Student: What surface of the target, ribonuclease VapC from Actinomycetota, does this nanobody cover? Here are the sequences, each numbered sequentially.

Target: MRVLVDTSVWSLALRRKHDVESQAVKLLTEYIESGEQVFVIGIILQEILSGVTSIKLFNQLIDHLAAFPIIDLYENDFIEAARLRNTCKKQGIQIGTIDALIAAVCIKHDLPLLSLDEAFKAIANFLPLQLISADS

Starting nanobody: QVQLQESGGGLVQAGGSLRLSCAVSGITSNILFGYWYRQAPGKQRELVAIISPFGTPKYADSAKGRFTISRDNTKNTVYLQMDNLKPEDTAVYYCNALIDDDDYWGQGTQVTVSS

The two are predicted to dock like this:
Amino acid sequence: MRVLVDTSVWSLALRRKHDVESQAVKLLTEYIESGEQVFVIGIILQEILSGVTSIKLFNQLIDHLAAFPIIDLYENDFIEAARLRNTCKKQGIQIGTIDALIAAVCIKHDLPLLSLDEAFKAIANFLPLQLISADS
Amino acid sequence: QVQLQESGGGLVQAGGSLRLSCAVSGITSNILFGYWYRQAPGKQRELVAIISPFGTPKYADSAKGRFTISRDNTKNTVYLQMDNLKPEDTAVYYCNALIDDDDYWGQGTQVTVSS
């Protein structure tokens, strides 16, 4: 199985308080343990690492995240993300630039998305974005 | 007031098994990375195993195939299953954990493997 996992799930897996009740973290863990292809993009990697002040933790995260394939982005990926964001705006849905980029990449590569961000459900109603159910 | 308490050490004959536990208390967040180190008398402390927040292990060459690191996030505990123990595994074993951008160490547990 191939999946893109966004910052919301990665951050929950690494955060301090509510990890035991999250189906999304459980799914991510299962994908890693089973050897499924878990993808990131460069901005997701940047978001995961941002705010980490301990150099030991920063370097340890880099080392462990290096096991996950990164999807390279080119000029057209950003243009398609902008197009997607404009399409959402016409439907009355305001989404951020990073969410639009993630959605556009997932659609282009036919990748299911694992995310806790509810904005993607609205996108999936009228665009071919595949969402993994993390309801538990 | 974060505390790491190792347990499960002791005396065992060569070929035997031990399971070390590192219980972490005084935290409201998860252990990010868990580690086991060991230090034999007169030697430098050496890494034995690492476990990621997602349960992915990494091992030193001396531990591969014989030792298994694992974690239980509901108990805030990191484990080291040690099988087929050898006299050269005799050391004080230390738990180390990264939690909330901070680095914590346990006081160690003695493992002694007799021939």

Tutor: It covers a largely hydrophobic patch of target helices, including Trp10, Leu14, Leu28, Ile32 and Leu57, bordered by polar residues such as Thr53, Lys56, Gln60 and His64. Every structure and binding outcome we discuss is computed, not measured.

Student: What does L32K+S52K do? The binder's Leu32, in CDR1, lies against target Leu14 and Leu57, and its Ser52, in CDR2, against His64.

Tutor: Computed binding goes down sharply, and no reliable pose emerges. Burying a charge between leucines is probably costly, though either lysine could be responsible.

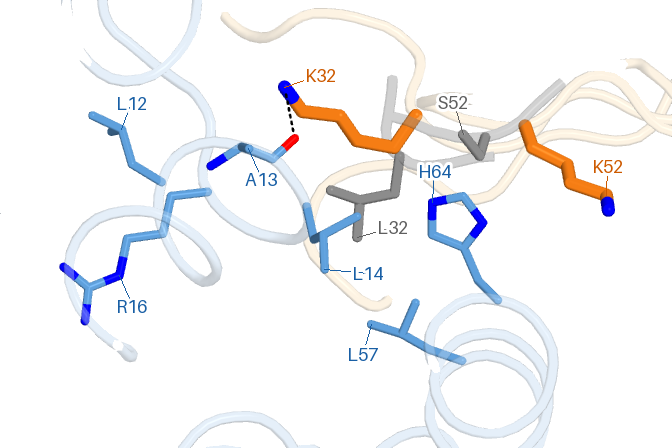
L32K+S52K near target Leu14, Leu57 and His64, with old side chains gray, new ones orange and target residues blue. In every panel, a dashed line is a polar contact in that particular model; the text counts only contacts that most of the models share.

Student: And P53W+F54V, in CDR2? Binder Pro53 touches target Leu14, while Phe54 nestles among Trp10, Ala13, Leu14, Leu28 and Ile32.

Tutor: It is predicted to be deleterious, with the binder's placement uncertain. Valine may underfill the hydrophobic pocket, or tryptophan may crowd its edge.

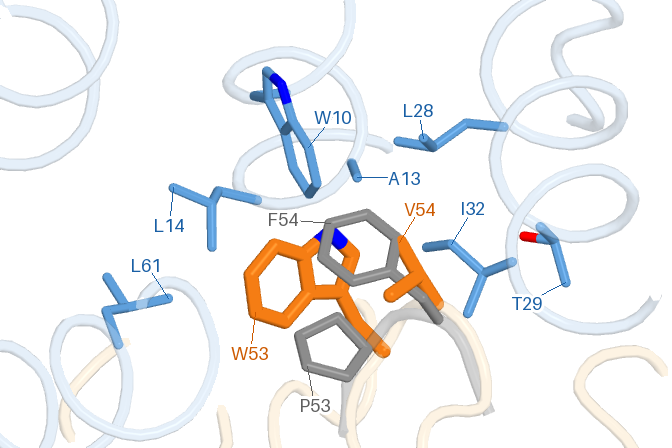
P53W+F54V with target Trp10, Leu14, Leu28 and Ile32.

Student: What about D100Q+D101Y, in CDR3? Binder Asp100 has no consistent partner, while Asp101 touches target Thr53 and Ser54, hydrogen-bonding to the threonine.

Tutor: Computed binding drops steeply, leaving no dependable pose. Tyrosine may be too bulky to replace that hydrogen bond, but the pair also removes two negative charges.

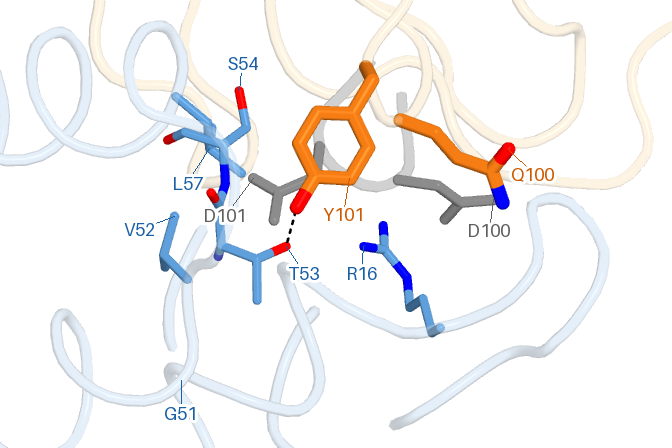
D100Q+D101Y beside target Val52, Thr53 and Ser54.

Student: How does L32I fare, at the binder leucine against target Leu14 and Leu57?

Tutor: It is predicted to be beneficial and becomes the best design so far. Isoleucine touches the same leucines, and binder framework Asn76 now meets target His18. Its branching may fit better or steady CDR1, though the contacts don't establish that.

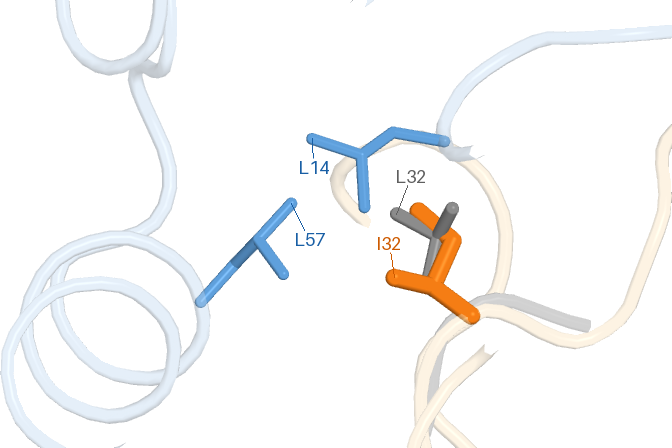
L32I with target Leu14 and Leu57.

Student: With Ile32 in place, what of F33V+D103I? Binder Phe33, in CDR1, contacts target Leu57, Gln60, Leu61 and His64. Asp103, in CDR3, forms a salt bridge with Lys56.

Tutor: The pair is predicted to be strongly deleterious, and the pose is unresolved. It gives up both a broad ring and a complementary charge, and either loss could matter.

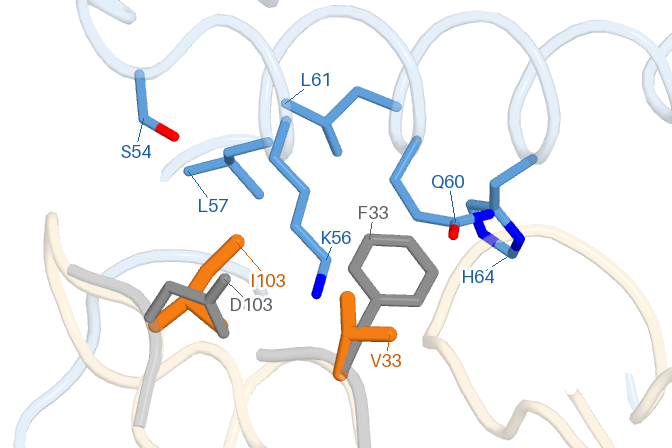
F33V+D103I laid onto the earlier design's pose, near target Lys56, Leu57, Gln60 and His64.

Student: And N30F+Y35S, in CDR1? Binder Asn30 touches target Arg16 and His18, bonding backbone to backbone with Arg16. Tyr35 rests on Lys56 and Gln60, hydrogen-bonding to the latter.

Tutor: Computed binding falls a long way, with no trustworthy pose. Serine likely lacks tyrosine's reach, and phenylalanine may disturb the pairing of the loops.

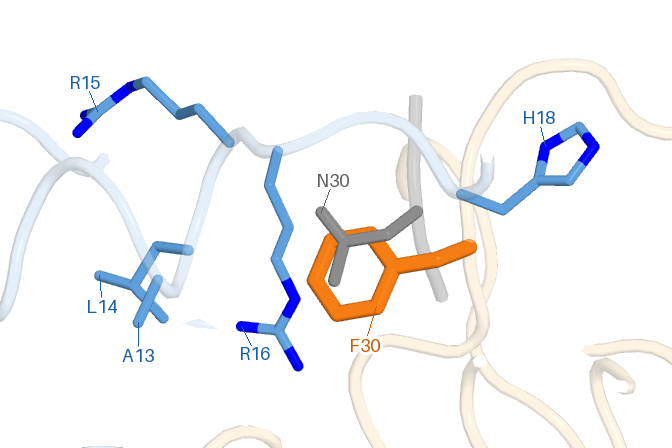
N30F beside target Arg15, Arg16 and His18.

Student: What if N30K alone replaces that asparagine beside target Arg16 and His18?

Tutor: Computed binding goes down. The lysine only grazes the target from Ala13 to Lys17, and binder Thr28 and Asn76 lose hold of His18. The target's Arg15, Arg16 and Lys17 plausibly repel another positive charge.

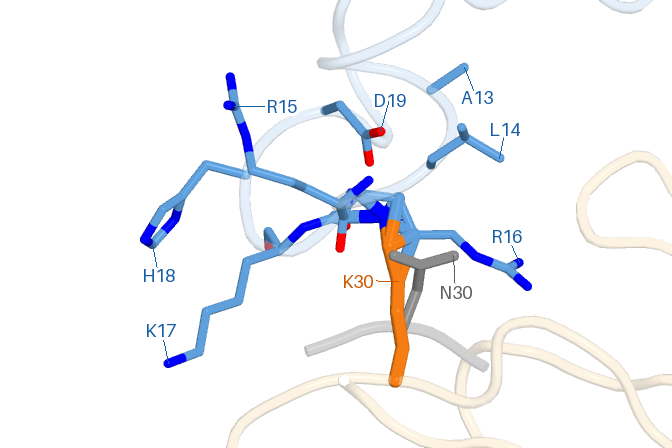
N30K along the target stretch from Ala13 to Asp19.

Student: What happens with S29L+D103E? Binder Ser29, in CDR1, brushes target Arg16, Lys17 and His18, while Asp103 pairs with Lys56.

Tutor: Computed binding goes up substantially, making this the best design so far. Leu29 settles against target Arg16, and Glu103 keeps the salt bridge. In the binder's framework, Tyr37 gains a hydrogen bond to Lys56, and Asn73 and Thr74 gain backbone hydrogen bonds to His18. Binder Pro53 leaves Leu14, and Asp101 stops packing on Ser54. Leucine may suit arginine's hydrocarbon stem, and glutamate's reach may help, but the credit can't be divided.

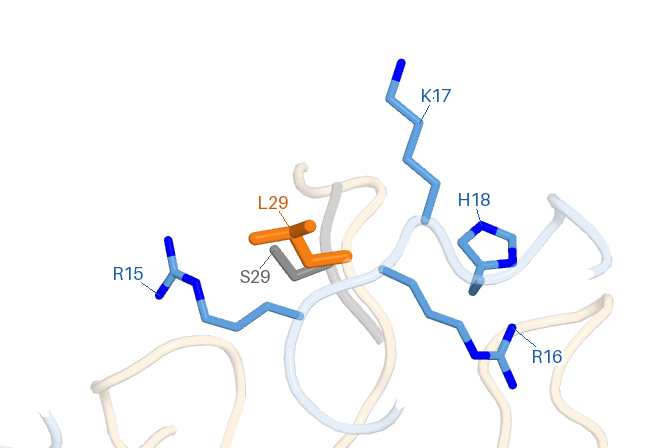
S29L near target Arg15, Arg16, Lys17 and His18.

Student: Carrying both forward, what does L29I do to the leucine on target Arg16?

Tutor: It is predicted to be markedly deleterious. Ile29 makes no lasting target contact, and binder Asn73 and Thr74 lose their bonds to His18, although Pro53 returns to Leu14. Branching next to the backbone apparently fits poorly here, so hydrophobicity alone seems insufficient.

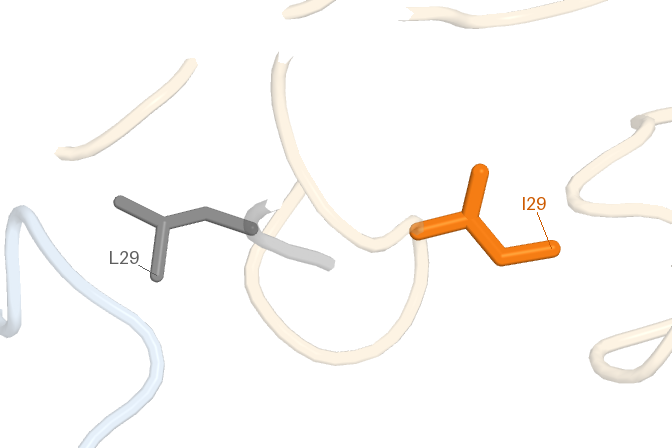
L29I with the old binder laid onto the new pose, and no target residue close enough to draw.

Student: And D101K? Binder Asp101 now touches target Val52 and Thr53, hydrogen-bonding to Thr53 and to the backbone of Thr53 and Ser54.

Tutor: Computed binding goes down heavily. Lysine merely skims target Gly51, Thr53 and Ser54. Binder Leu29 leaves target Arg16, and binder Arg71 ends up near that like charge. A lysine side chain cannot accept hydrogen bonds from backbone NH groups, which probably unseats the loop.

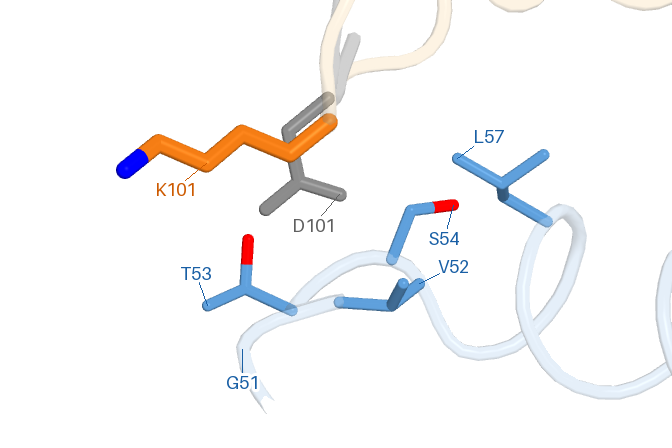
D101K beside target Gly51, Thr53 and Ser54.

Student: How about Y35H+S52N? Binder Tyr35 spans target Lys56 and Gln60, and Ser52 now only lightly touches His64.

Tutor: This variant is predicted to be deleterious. His35 keeps a hydrogen bond to target Gln60 and Asn52 makes one to His64, but position 35 no longer covers Lys56, and binder Leu29 slips off Arg16. The lost packing may outweigh the added bond.

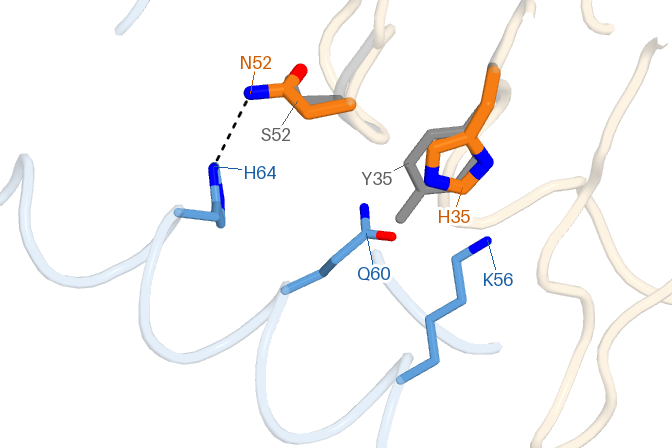
Y35H+S52N with target Lys56, Gln60 and His64.

Student: What does F54Y do? The binder's ring currently sits among target Trp10, Ala13, Leu28, Thr29, Ile32 and His64.

Tutor: Computed binding goes down. Tyrosine stays in the pocket and adds backbone hydrogen bonds involving target Trp10 and Thr29, yet the binder's Leu29, Tyr37 and Asp101 lose contacts with Arg16, Lys56 and Val52, respectively. Accommodating the hydroxyl may shift the whole binder.

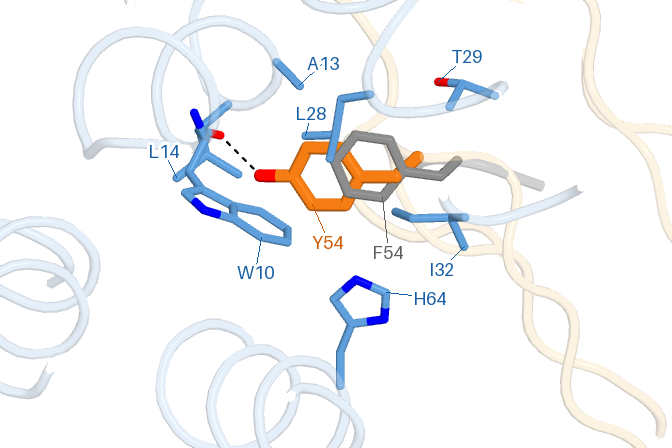
F54Y among target Trp10, Ala13, Leu28, Thr29 and Ile32.

Student: And F54R+D100W? Binder Phe54 fills that pocket, and Asp100 now has a salt bridge with target Arg15.

Tutor: The predicted effect is severely deleterious, with no convincing pose. Arginine brings charge to a hydrophobic site while tryptophan removes a charge pair, so both are suspect.

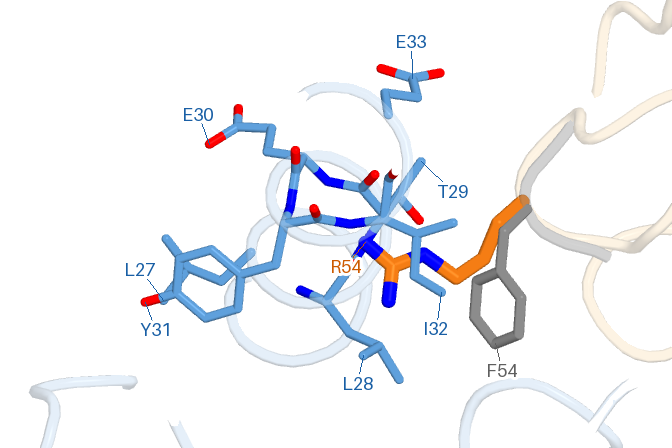
F54R laid onto the earlier design's pose, near target Leu28, Thr29 and Ile32.

Student: What about D100T alone, at the aspartate paired with target Arg15?

Tutor: It is predicted to be deleterious. Threonine makes just a glancing contact with target Leu57. Binder Leu29 moves from Arg16 to Lys17, and the bonds from binder Tyr37 to Lys56 and Asn73 to His18 disappear. The salt bridge probably helps position the binder.

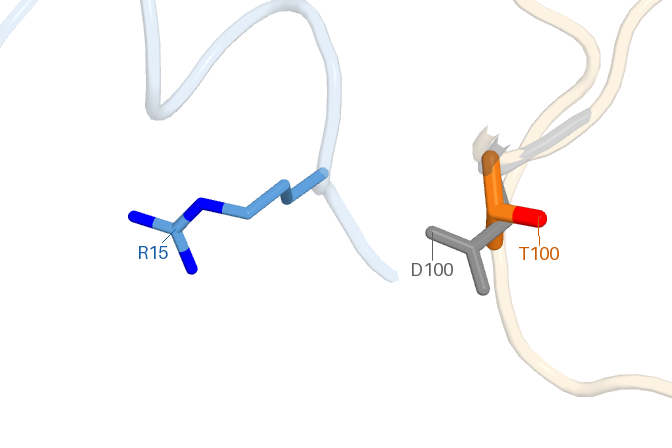
D100T with target Arg15.

Student: How does L98I+D101N compare? In the binder's CDR3, Leu98 lies on target Lys56 and Leu57, and Asp101 bonds to Thr53 and Ser54.

Tutor: It is predicted to be neutral, so the best design so far stands. Ile98 keeps both contacts, while Asn101 hydrogen-bonds to target Thr53 and the backbone of Gly51 and Thr53. Position 101 may need short polar geometry more than charge, unless the two mutations offset each other.

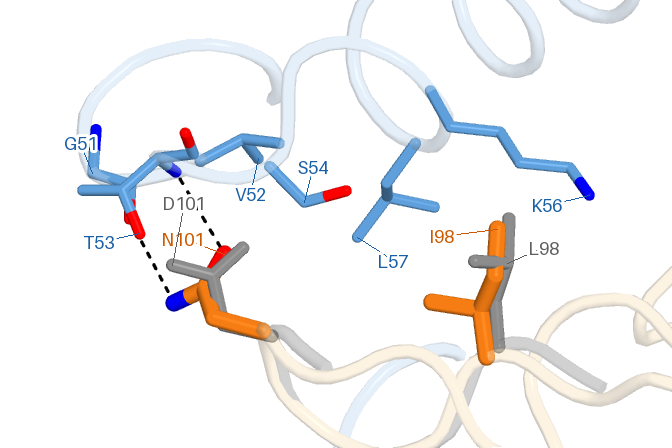
L98I+D101N near target Gly51, Thr53, Lys56 and Leu57.

Student: And F33Y, at the binder ring against target Leu57, Gln60, Leu61 and His64?

Tutor: Computed binding goes down by a wide margin. Tyrosine retains those neighbors and adds a hydrogen bond to target His64, but binder Leu29 shifts from Arg16 to Arg15, and Asn73 loses its bond to His18. The hydroxyl may be costly to bury, though the local contacts don't explain so large a drop.

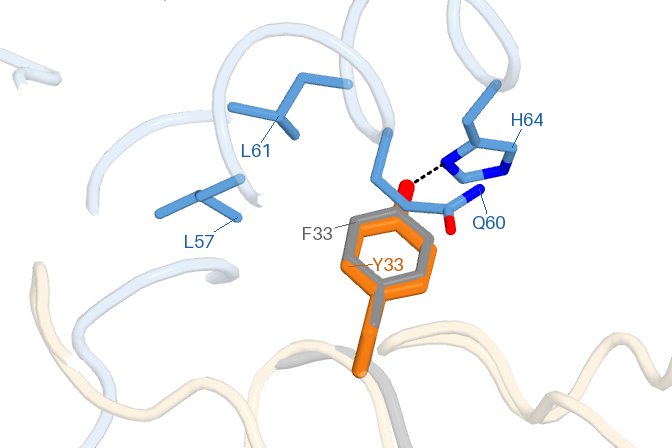
F33Y with target Leu57, Gln60, Leu61 and His64.

Student: What comes of Y35Q+D100E? Binder Tyr35 covers target Lys56 and Gln60, and Asp100 pairs with Arg15.

Tutor: The combination is predicted to be deleterious. Gln35 still hydrogen-bonds to target Gln60, and Glu100 keeps the salt bridge. However, the ring's packing is gone, binder Asn96 loses its bond to Lys56, and Leu29 leaves Arg16. Losing tyrosine is a plausible cause, although the longer acid may contribute.

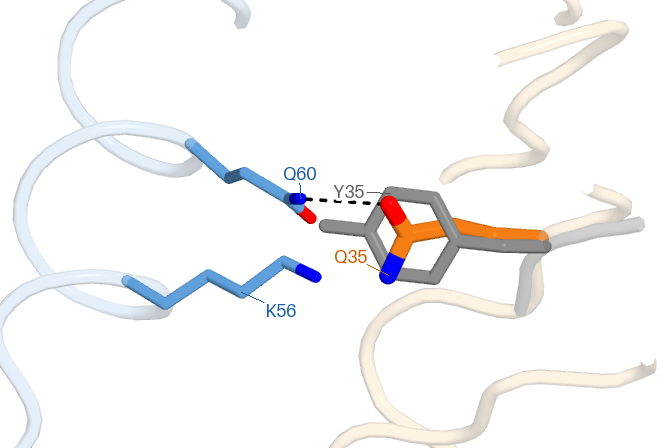
Y35Q beside target Lys56 and Gln60.

Student: Which design comes out best overall?

Tutor: The one carrying S29L+L32I+D103E. Its computed binding is far better than the starting nanobody's, and its interface is predicted with confidence.

Final nanobody: QVQLQESGGGLVQAGGSLRLSCAVSGITLNIIFGYWYRQAPGKQRELVAIISPFGTPKYADSAKGRFTISRDNTKNTVYLQMDNLKPEDTAVYYCNALIDDDEYWGQGTQVTVSS

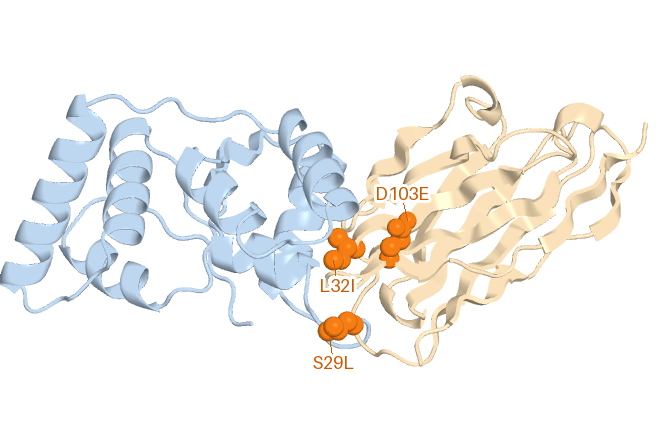
The whole final complex, with the target pale blue, the binder pale orange and side chains that differ from the start as orange spheres.

Student: So what does this target want from a binder?

Tutor: The predictions favor a hydrophobic center: binder Phe54 in the pocket around target Trp10, Leu28 and Ile32, binder Phe33 against Leu57 and Leu61, and binder Ile32 on Leu14 and Leu57. Along the target's basic loop, they favor binder Leu29 on Arg16, with Thr28 and Asn30 making backbone bonds to His18 and Arg16.

Around the rim, the favored design pairs binder Asp100 with target Arg15, Glu103 with Lys56, and Lys58 with Asp63, though position 58 is never varied. Binder Tyr35 supplies both packing and a hydrogen bond at target Gln60. A short hydrogen-bond acceptor, aspartate or perhaps asparagine, suits binder position 101 beside target Thr53, and leucine or perhaps isoleucine suits 98.

In the binder, the predictions argue against lysine at 30 or 101, isoleucine at 29, losing the acid at 100, and tyrosine at 33 or 54, where extra hydrogen bonds come with weaker computed binding. Charges in the hydrophobic center and smaller residues at 35 also look unfavorable, though that evidence comes only from paired mutations.